Scientist: An arginine beside a lysine-rich loop is what catches my eye on this target, an XRE family transcriptional regulator from Paracoccus. The binder is an antibody Fv, with heavy chain HC and light chain LC, each numbered sequentially.
Target: MQISESAQKLKALRQAAKMSIREIAFEVGMEKGKYEHYETRFKKPYLPADFADQLAHVLSLRGIARESVMALAGPIEQSVTEDDLHLGARYAKLSPRRQRMMRELLEELEAAEKANLQIAKAADGSPD
Starting binder: VH: QVQLVESGGGVVQPGRSLRLSCAASGFTFDYDDTHWVRQAPGKGLEWVALIYDDGDEKYYADSVKGRFTISRDNSKNTVYLQVNTLRAEDTALYYCARNDDDDDDEFIFGMAYWGQGTLVTVSS VL: QSVLTQPPSVSAAPGQMVTISCSGSSSNIEDNLVSWYQHLPGTAPKLLIYDYSKRPSGIPDRFSGSKSGTSVTLGITGLQTGDEADYYCGTGPSSDTPGVFGGGTKLTVL

Folding the sequences together gives this model.
Amino acid sequence: MQISESAQKLKALRQAAKMSIREIAFEVGMEKGKYEHYETRFKKPYLPADFADQLAHVLSLRGIARESVMALAGPIEQSVTEDDLHLGARYAKLSPRRQRMMRELLEELEAAEKANLQIAKAADGSPD
Amino acid sequence: QVQLVESGGGVVQPGRSLRLSCAASGFTFDYDDTHWVRQAPGKGLEWVALIYDDGDEKYYADSVKGRFTISRDNSKNTVYLQVNTLRAEDTALYYCARNDDDDDDEFIFGMAYWGQGTLVTVSS
Amino acid sequence: QSVLTQPPSVSAAPGQMVTISCSGSSSNIEDNLVSWYQHLPGTAPKLLIYDYSKRPSGIPDRFSGSKSGTSVTLGITGLQTGDEADYYCGTGPSSDTPGVFGGGTKLTVL
């Protein structure tokens, strides 16, 4: 099984930053061996988001665009609207209990959305 | 369930060669790396070699570098250790072992699966 | 000699607790993750701890691992006679570092 495209791109970005494996692992606060596996053996399509954020910080100091690094954590090309940021700030001000209620509600709405999409596909009858 | 079975050990004279095999079965994972680890009589475990699941990267302990060659045949799901120019100090029980790359989000660095070993005795 | 130093032996009574140390350097213990193995004579080695402190499925929580600087420690509580075995710490390999085991520690349960 081949390593992921994100792992291959990570290696290329580190080399463009002129950093050794030991240097970048130290800067992101990771064991060298664990970092190396992300470049050589990692099979999932996208890096963990927290790891990509740490990498983006470290690599941006060496001239690598933050956007290029965050792309390794998945499709983040969709812009976040000002309304989305405002909603995030409002959520952050809630008590922990109310935050949990919001997450549970979102899960239920997402499940309902998925169910409605499946019904619409069946009614349309179109194969893709 | 994953099972590793070593074979190919035996009694040989110094300077001779053997080929050890590690046959794997019961896989749920296609890309686990394979190690060889040996234990000489009365001694501890000694890491010997590693081959990646695709066969492109190979690593050896300094004590065997240049004399041992690790390889794999994925069509037979088997890893080999060619042990050449054997010396008395190569007498050991040879295990193969594999990492466990579970479908969880983190891989396991430890050698999670082991065979029962194949004995190599180098005797004049 | 191994670059990972373990005591040759430890002992304790059933029900007690022991710790087994493994001392190394930044180039092995800090650079690479550490695993612990139990080796009962006549059987294959068994992974007890990986990534310094994590337990594989099926390993009871009376086994624990910790790291401090260039040393790691295996802890075993509630000792049982079946815990009598050799215990090894191990690191690597990585692309520039060979795999290595400590010299092993024989645990005797008296």
That arginine is R41. In the starting model HC D33 pairs with it by charge and HC Y52 lies against it. Nearby are more basic residues, K43 and K44 in the loop and R22, K32 and K34 on helices, with the acids E31 and E36 among them.

Colleague: One caution: every verdict on binding here, like every structure, is computed from predicted interfaces, not measured, so real binding is unknown. Residues without a chain label belong to the target.

Scientist: The first candidate carries two HC substitutions. D53N is in CDR-H2, where the aspartate forms a salt bridge with K43. F109Y is in CDR-H3, where the phenylalanine rests against G33, K34 and H37. What happens?

Colleague: The pair is predicted to destabilize the complex, so the parent sequence stays. The candidate's model is too uncertain to show new contacts. One likely factor is that asparagine, being neutral, cannot replace the aspartate's charge pairing with K43. The two effects can't be separated.

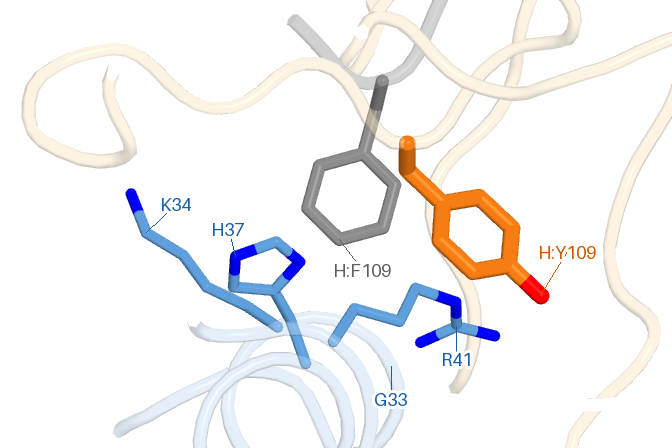
Close-up of HC F109Y, with the old side chain in gray, the new one in orange and target residues G33, K34, H37 and R41 in blue. These views use one predicted model apiece and draw its polar contacts as dashes; the text goes by what most predictions agree on, which may be fewer bonds.

Scientist: Next come HC D103Y, in CDR-H3 at the fringe of K44, and LC L33Y, in CDR-L1. LC L33 sits against E31 and K34. Does tyrosine suit either place?

Colleague: Together they are predicted to destabilize the complex, and the parent sequence is kept. Again the new contacts can't be read with confidence. Perhaps losing a negative charge near K44 matters, though HC D103 has only a marginal contact to lose. Neither substitution can be blamed alone.

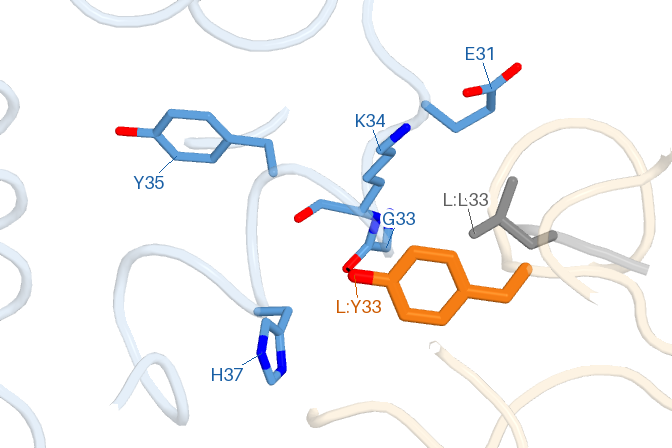
Close-up of LC L33Y with target residues E31, G33, K34, Y35 and H37.

Scientist: Now two LC substitutions: L33N at that same CDR-L1 position, and S94K in CDR-L3, where the serine lies at the edge of K32 and E36.

Colleague: This candidate, too, is predicted to destabilize the complex and is set aside. Its interface is not resolved well enough to compare contacts. Asparagine offers less nonpolar surface than leucine, which may weaken the contact with E31 and K34, but the lysine arrives at the same time.

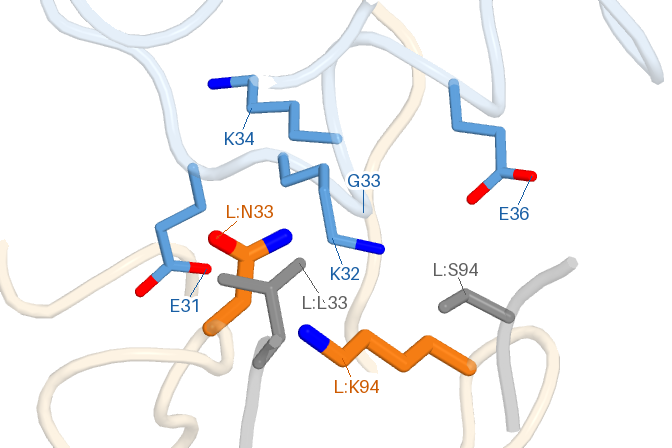
Close-up of LC L33N and LC S94K with target residues E31, K32, G33, K34 and E36.

Scientist: Then HC Y31L in CDR-H1, where the tyrosine has no lasting contact with the target, and LC Y52R in CDR-L2, where the tyrosine lies against E31. Arginine could be attracted to that acid.

Colleague: Even so, the complex is predicted to be destabilized, and the parent sequence stands. No reliable placement of either new side chain is available, so we can't tell whether the arginine reaches E31. The old contacts alone don't explain the result.

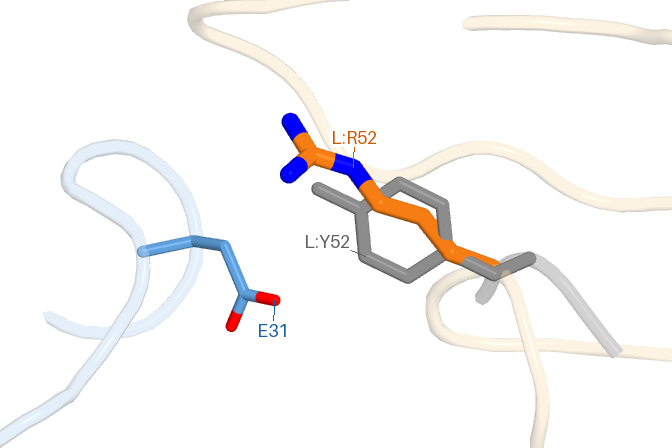
Close-up of LC Y52R with target residue E31.

Scientist: The next candidate combines HC Y31V with LC L33Y. So valine takes the CDR-H1 position that lacks a lasting contact, and tyrosine returns to the spot by E31 and K34.

Colleague: Destabilizing, according to the prediction, so nothing is carried forward. LC L33Y has now been tried with two different partners, and both candidates fare worse. That is suggestive, not proof. Tyrosine's extra bulk may fit poorly there, but the model gives no dependable view of it.

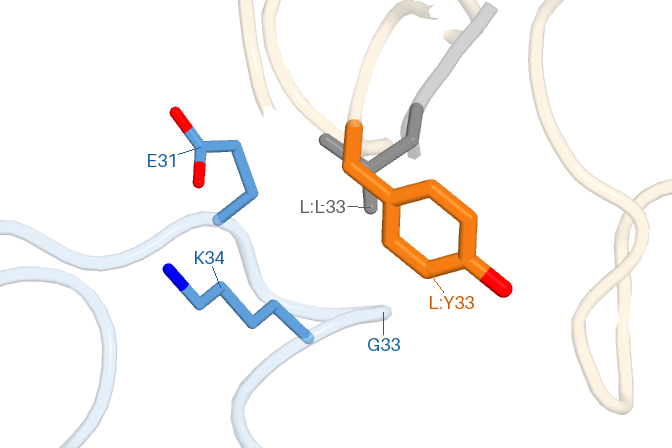
Close-up of LC L33Y with target residues E31, G33 and K34.

Scientist: What about HC D53G and LC Y52K? The first removes the side chain that pairs with K43; the second puts a positive charge by E31.

Colleague: The pair is predicted to destabilize the complex, leaving the parent sequence unchanged. Glycine has no side chain to form the salt bridge with K43, a plausible cost. Whether the new lysine pairs with E31 is unclear, because the candidate's interface is poorly defined.

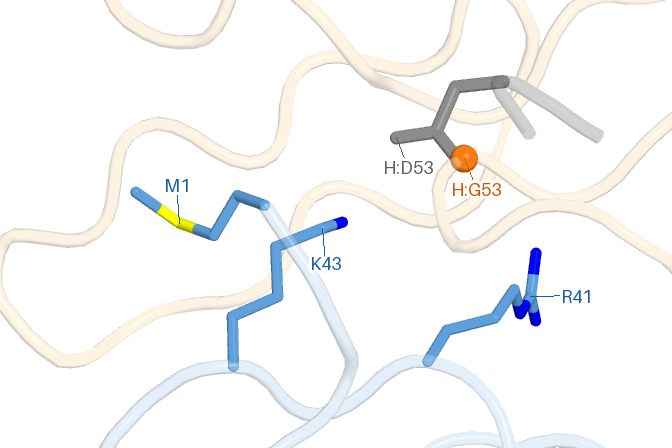
Close-up of HC D53G with target residues M1, R41 and K43.

Scientist: Next is HC D100G in CDR-H3, at a position without a lasting target contact, together with LC L33P, by E31 and K34.

Colleague: This one is predicted to stabilize the complex by a large margin, and it becomes the parent sequence. LC P33 keeps leucine's contacts with E31 and K34, while HC G100, like the aspartate before it, makes none that lasts. The binder's placement shifts. HC D30 now forms a salt bridge with K44, and HC Y31 rests against H37 and hydrogen-bonds to the backbone of K43. A backbone hydrogen bond from LC S95 to E36 disappears. The new contacts from HC CDR-H1 probably help, but the gain can't be assigned to either substitution.

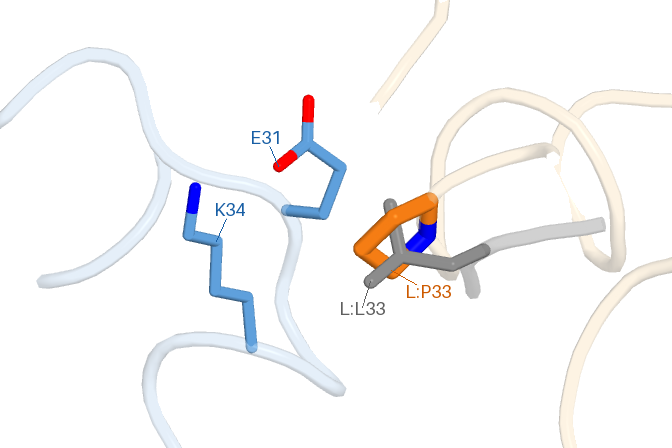
Close-up of LC L33P with target residues E31 and K34.

Scientist: From that new parent sequence, HC D30S replaces the aspartate now paired with K44, and LC Y52N replaces a tyrosine that both hydrogen-bonds to E31 and lies against it.

Colleague: They are predicted to stabilize the complex, so both are carried forward. The contacts don't readily say why. HC S30 stays only at the margin of K43 and K44, and LC N52 keeps the hydrogen bond to E31 but not the broader contact. Elsewhere, HC D101 loses a salt bridge with K44 and HC E106 its contact with P48. The one clear gain is a salt bridge from LC K67, in the framework, to E31.

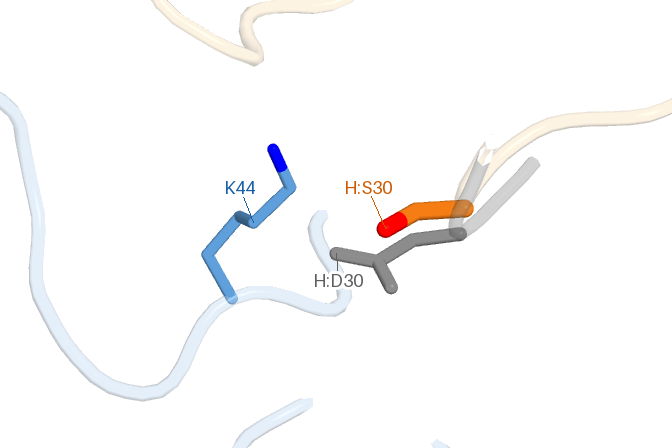
Close-up of HC D30S with target residue K44.

Scientist: Now two glycines: HC D105G in CDR-H3, where the aspartate's backbone hydrogen-bonds to K44, and LC E30G in CDR-L1, at the edge of E31.

Colleague: Another pair predicted to stabilize the complex, and it becomes the parent sequence. HC G105 loses that hydrogen bond and keeps only a marginal contact with K44. LC G30 remains near E31 but without the glutamate's negative charge, so less repulsion between like charges is one possible reason.

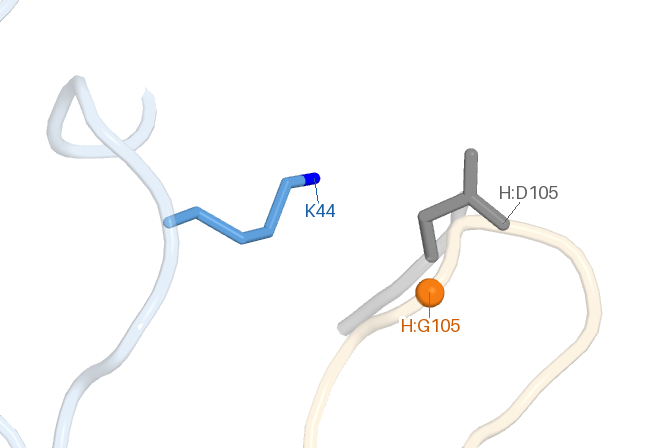
Close-up of HC D105G with target residue K44.

Scientist: Back to R41. HC D33N makes its charged partner neutral, and LC S95Y swaps the small CDR-L3 serine that hydrogen-bonds to E36 for a large aromatic.

Colleague: The complex is predicted to be destabilized severely, and the parent sequence stays. HC N33 loses lasting contact with the target, as expected if R41 needs a negative partner. LC Y95 lies against E36 and T40 but no longer hydrogen-bonds to E36. The placement also shifts, and HC Y31 comes away from H37. How much each substitution contributes is unknown.

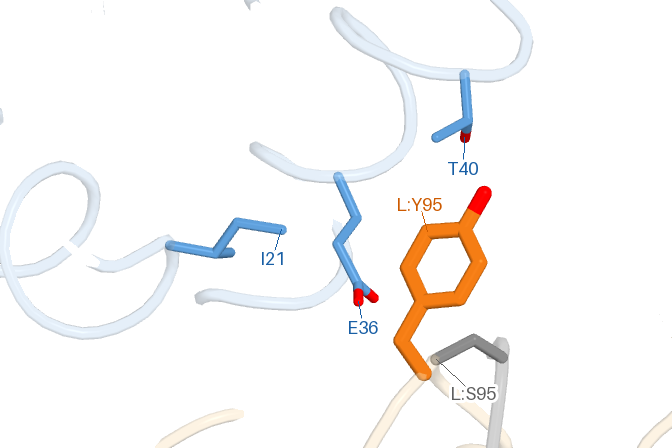
Close-up of LC S95Y with target residues I21, E36 and T40.

Scientist: Two LC substitutions follow. D31W is in CDR-L1, where the aspartate forms a salt bridge with R22 and its backbone hydrogen-bonds with the backbone of K32 and G33. N52K is at the position that hydrogen-bonds to E31.

Colleague: The prediction is a destabilized complex, so the parent sequence is retained. LC W31 keeps the backbone hydrogen bonds and lies against R22 and K32, but cannot offer R22 a negative charge, a likely cost. LC K52 does form a salt bridge with E31, yet that doesn't rescue the candidate.

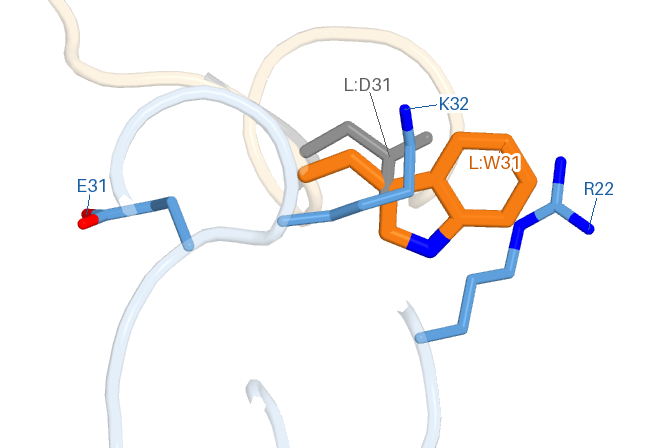
Close-up of LC D31W with target residues R22, E31 and K32.

Scientist: Suppose both HC residues facing R41 change: D33L in CDR-H1 and Y52D in CDR-H2. The aspartate moves, in effect, from one loop to the other.

Colleague: That is predicted to destabilize the complex, and the parent sequence holds. HC L33 only grazes R41, and HC D52 has no lasting contact. Neighbors partly compensate: HC E57 forms a salt bridge with R41, and HC D54 one with K43. Those replacements may simply be weaker than the original pairing of charge and aromatic surface.

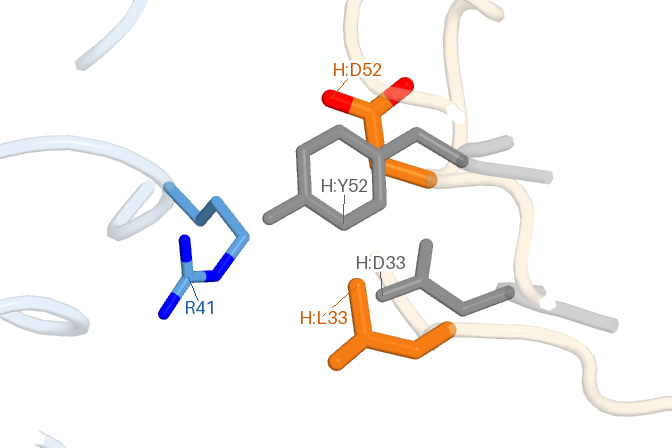
Close-up of HC D33L and HC Y52D with target residue R41.

Scientist: Consider HC Y31E and HC F107P. The tyrosine lies against H37 and K43 and hydrogen-bonds to the backbone of K43; the phenylalanine, in CDR-H3, also rests on H37.

Colleague: They are predicted to destabilize the complex, and neither is kept. HC E31 hydrogen-bonds to H37 but gives up the contacts with K43. HC P107 still touches H37, and HC E106 gains contact with P48. Less aromatic surface beside H37 is a reasonable suspect, with the blame shared between the two.

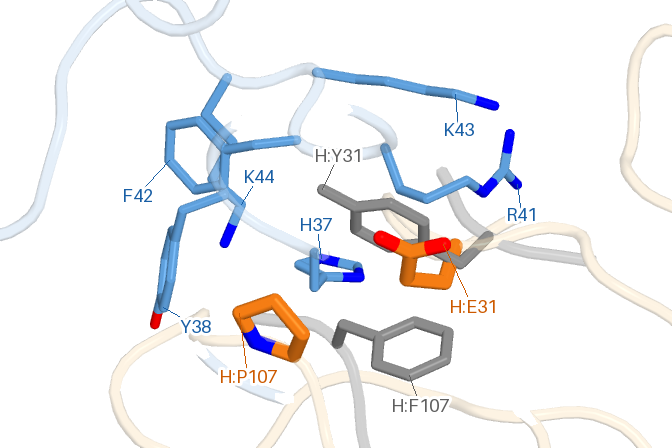
Close-up of HC Y31E and HC F107P with target residues H37, Y38, R41, F42, K43 and K44.

Scientist: And a gentler candidate: HC D33E, which keeps the negative charge by R41, with HC F109Y, which keeps an aromatic ring by K34 and H37?

Colleague: It is still predicted to destabilize the complex, so the parent sequence remains. The contacts don't explain why. HC E33 keeps the salt bridge with R41, HC Y109 stays against K34 and H37, and HC E106 even gains contact with K44. Size or polarity may matter in ways the contact list misses.

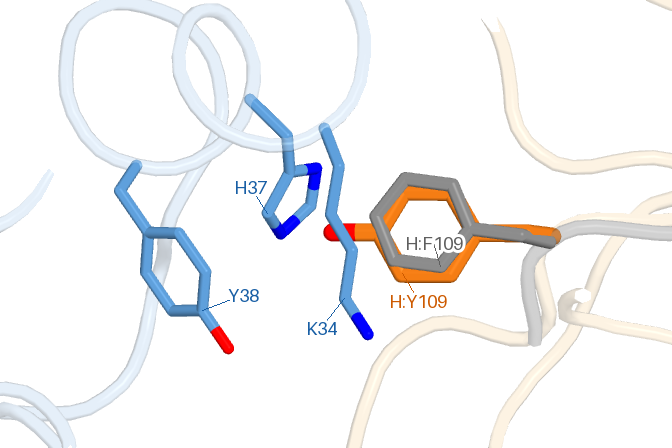
Close-up of HC F109Y with target residues K34, H37 and Y38.

Scientist: So which design stands at the end?

Colleague: The one carrying HC D30S, D100G and D105G with LC E30G, L33P and Y52N. It is predicted to be far more stable as a complex than the start, though confidence in its interface is only moderate.
Final binder: VH: QVQLVESGGGVVQPGRSLRLSCAASGFTFSYDDTHWVRQAPGKGLEWVALIYDDGDEKYYADSVKGRFTISRDNSKNTVYLQVNTLRAEDTALYYCARNGDDDDGEFIFGMAYWGQGTLVTVSS VL: QSVLTQPPSVSAAPGQMVTISCSGSSSNIGDNPVSWYQHLPGTAPKLLIYDNSKRPSGIPDRFSGSKSGTSVTLGITGLQTGDEADYYCGTGPSSDTPGVFGGGTKLTVL

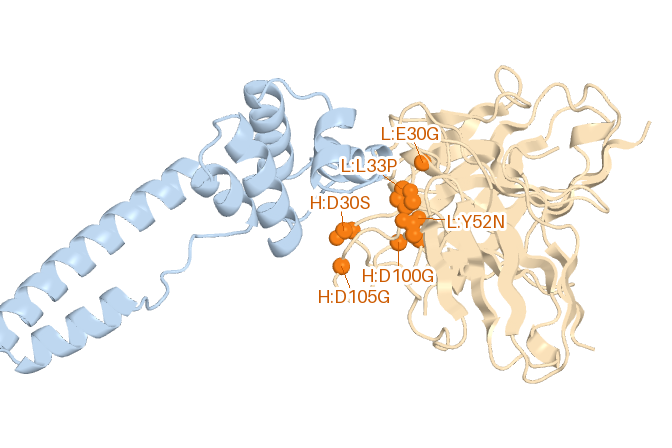
The whole final complex, with the target in pale blue, the binder in pale orange and the side chains that differ from the start as orange spheres.

Scientist: What does this target want from a binder, then?

Colleague: The predictions favor acids facing its basic residues: HC D33 for R41, HC D53 for K43 and LC D31 for R22. Every replacement tried at these positions sits in a losing candidate, even glutamate at HC 33. They also favor aromatics: HC Y31, F107 and F109 around H37, and HC Y52 against R41.

Scientist: And on the light chain?

Colleague: Compact side chains. Proline at LC 33 sits against E31 and K34, whereas tyrosine and asparagine there appear only in losing candidates. Asparagine at LC 52 and serine at LC 95 hydrogen-bond to E31 and E36. Arginine or lysine at LC 52 is best avoided, as is tyrosine at LC 95. Nor is every acid near a lysine needed, since HC 30 and HC 105 lose theirs in winning candidates. All of this keeps some doubt, because every substitution was tested alongside another.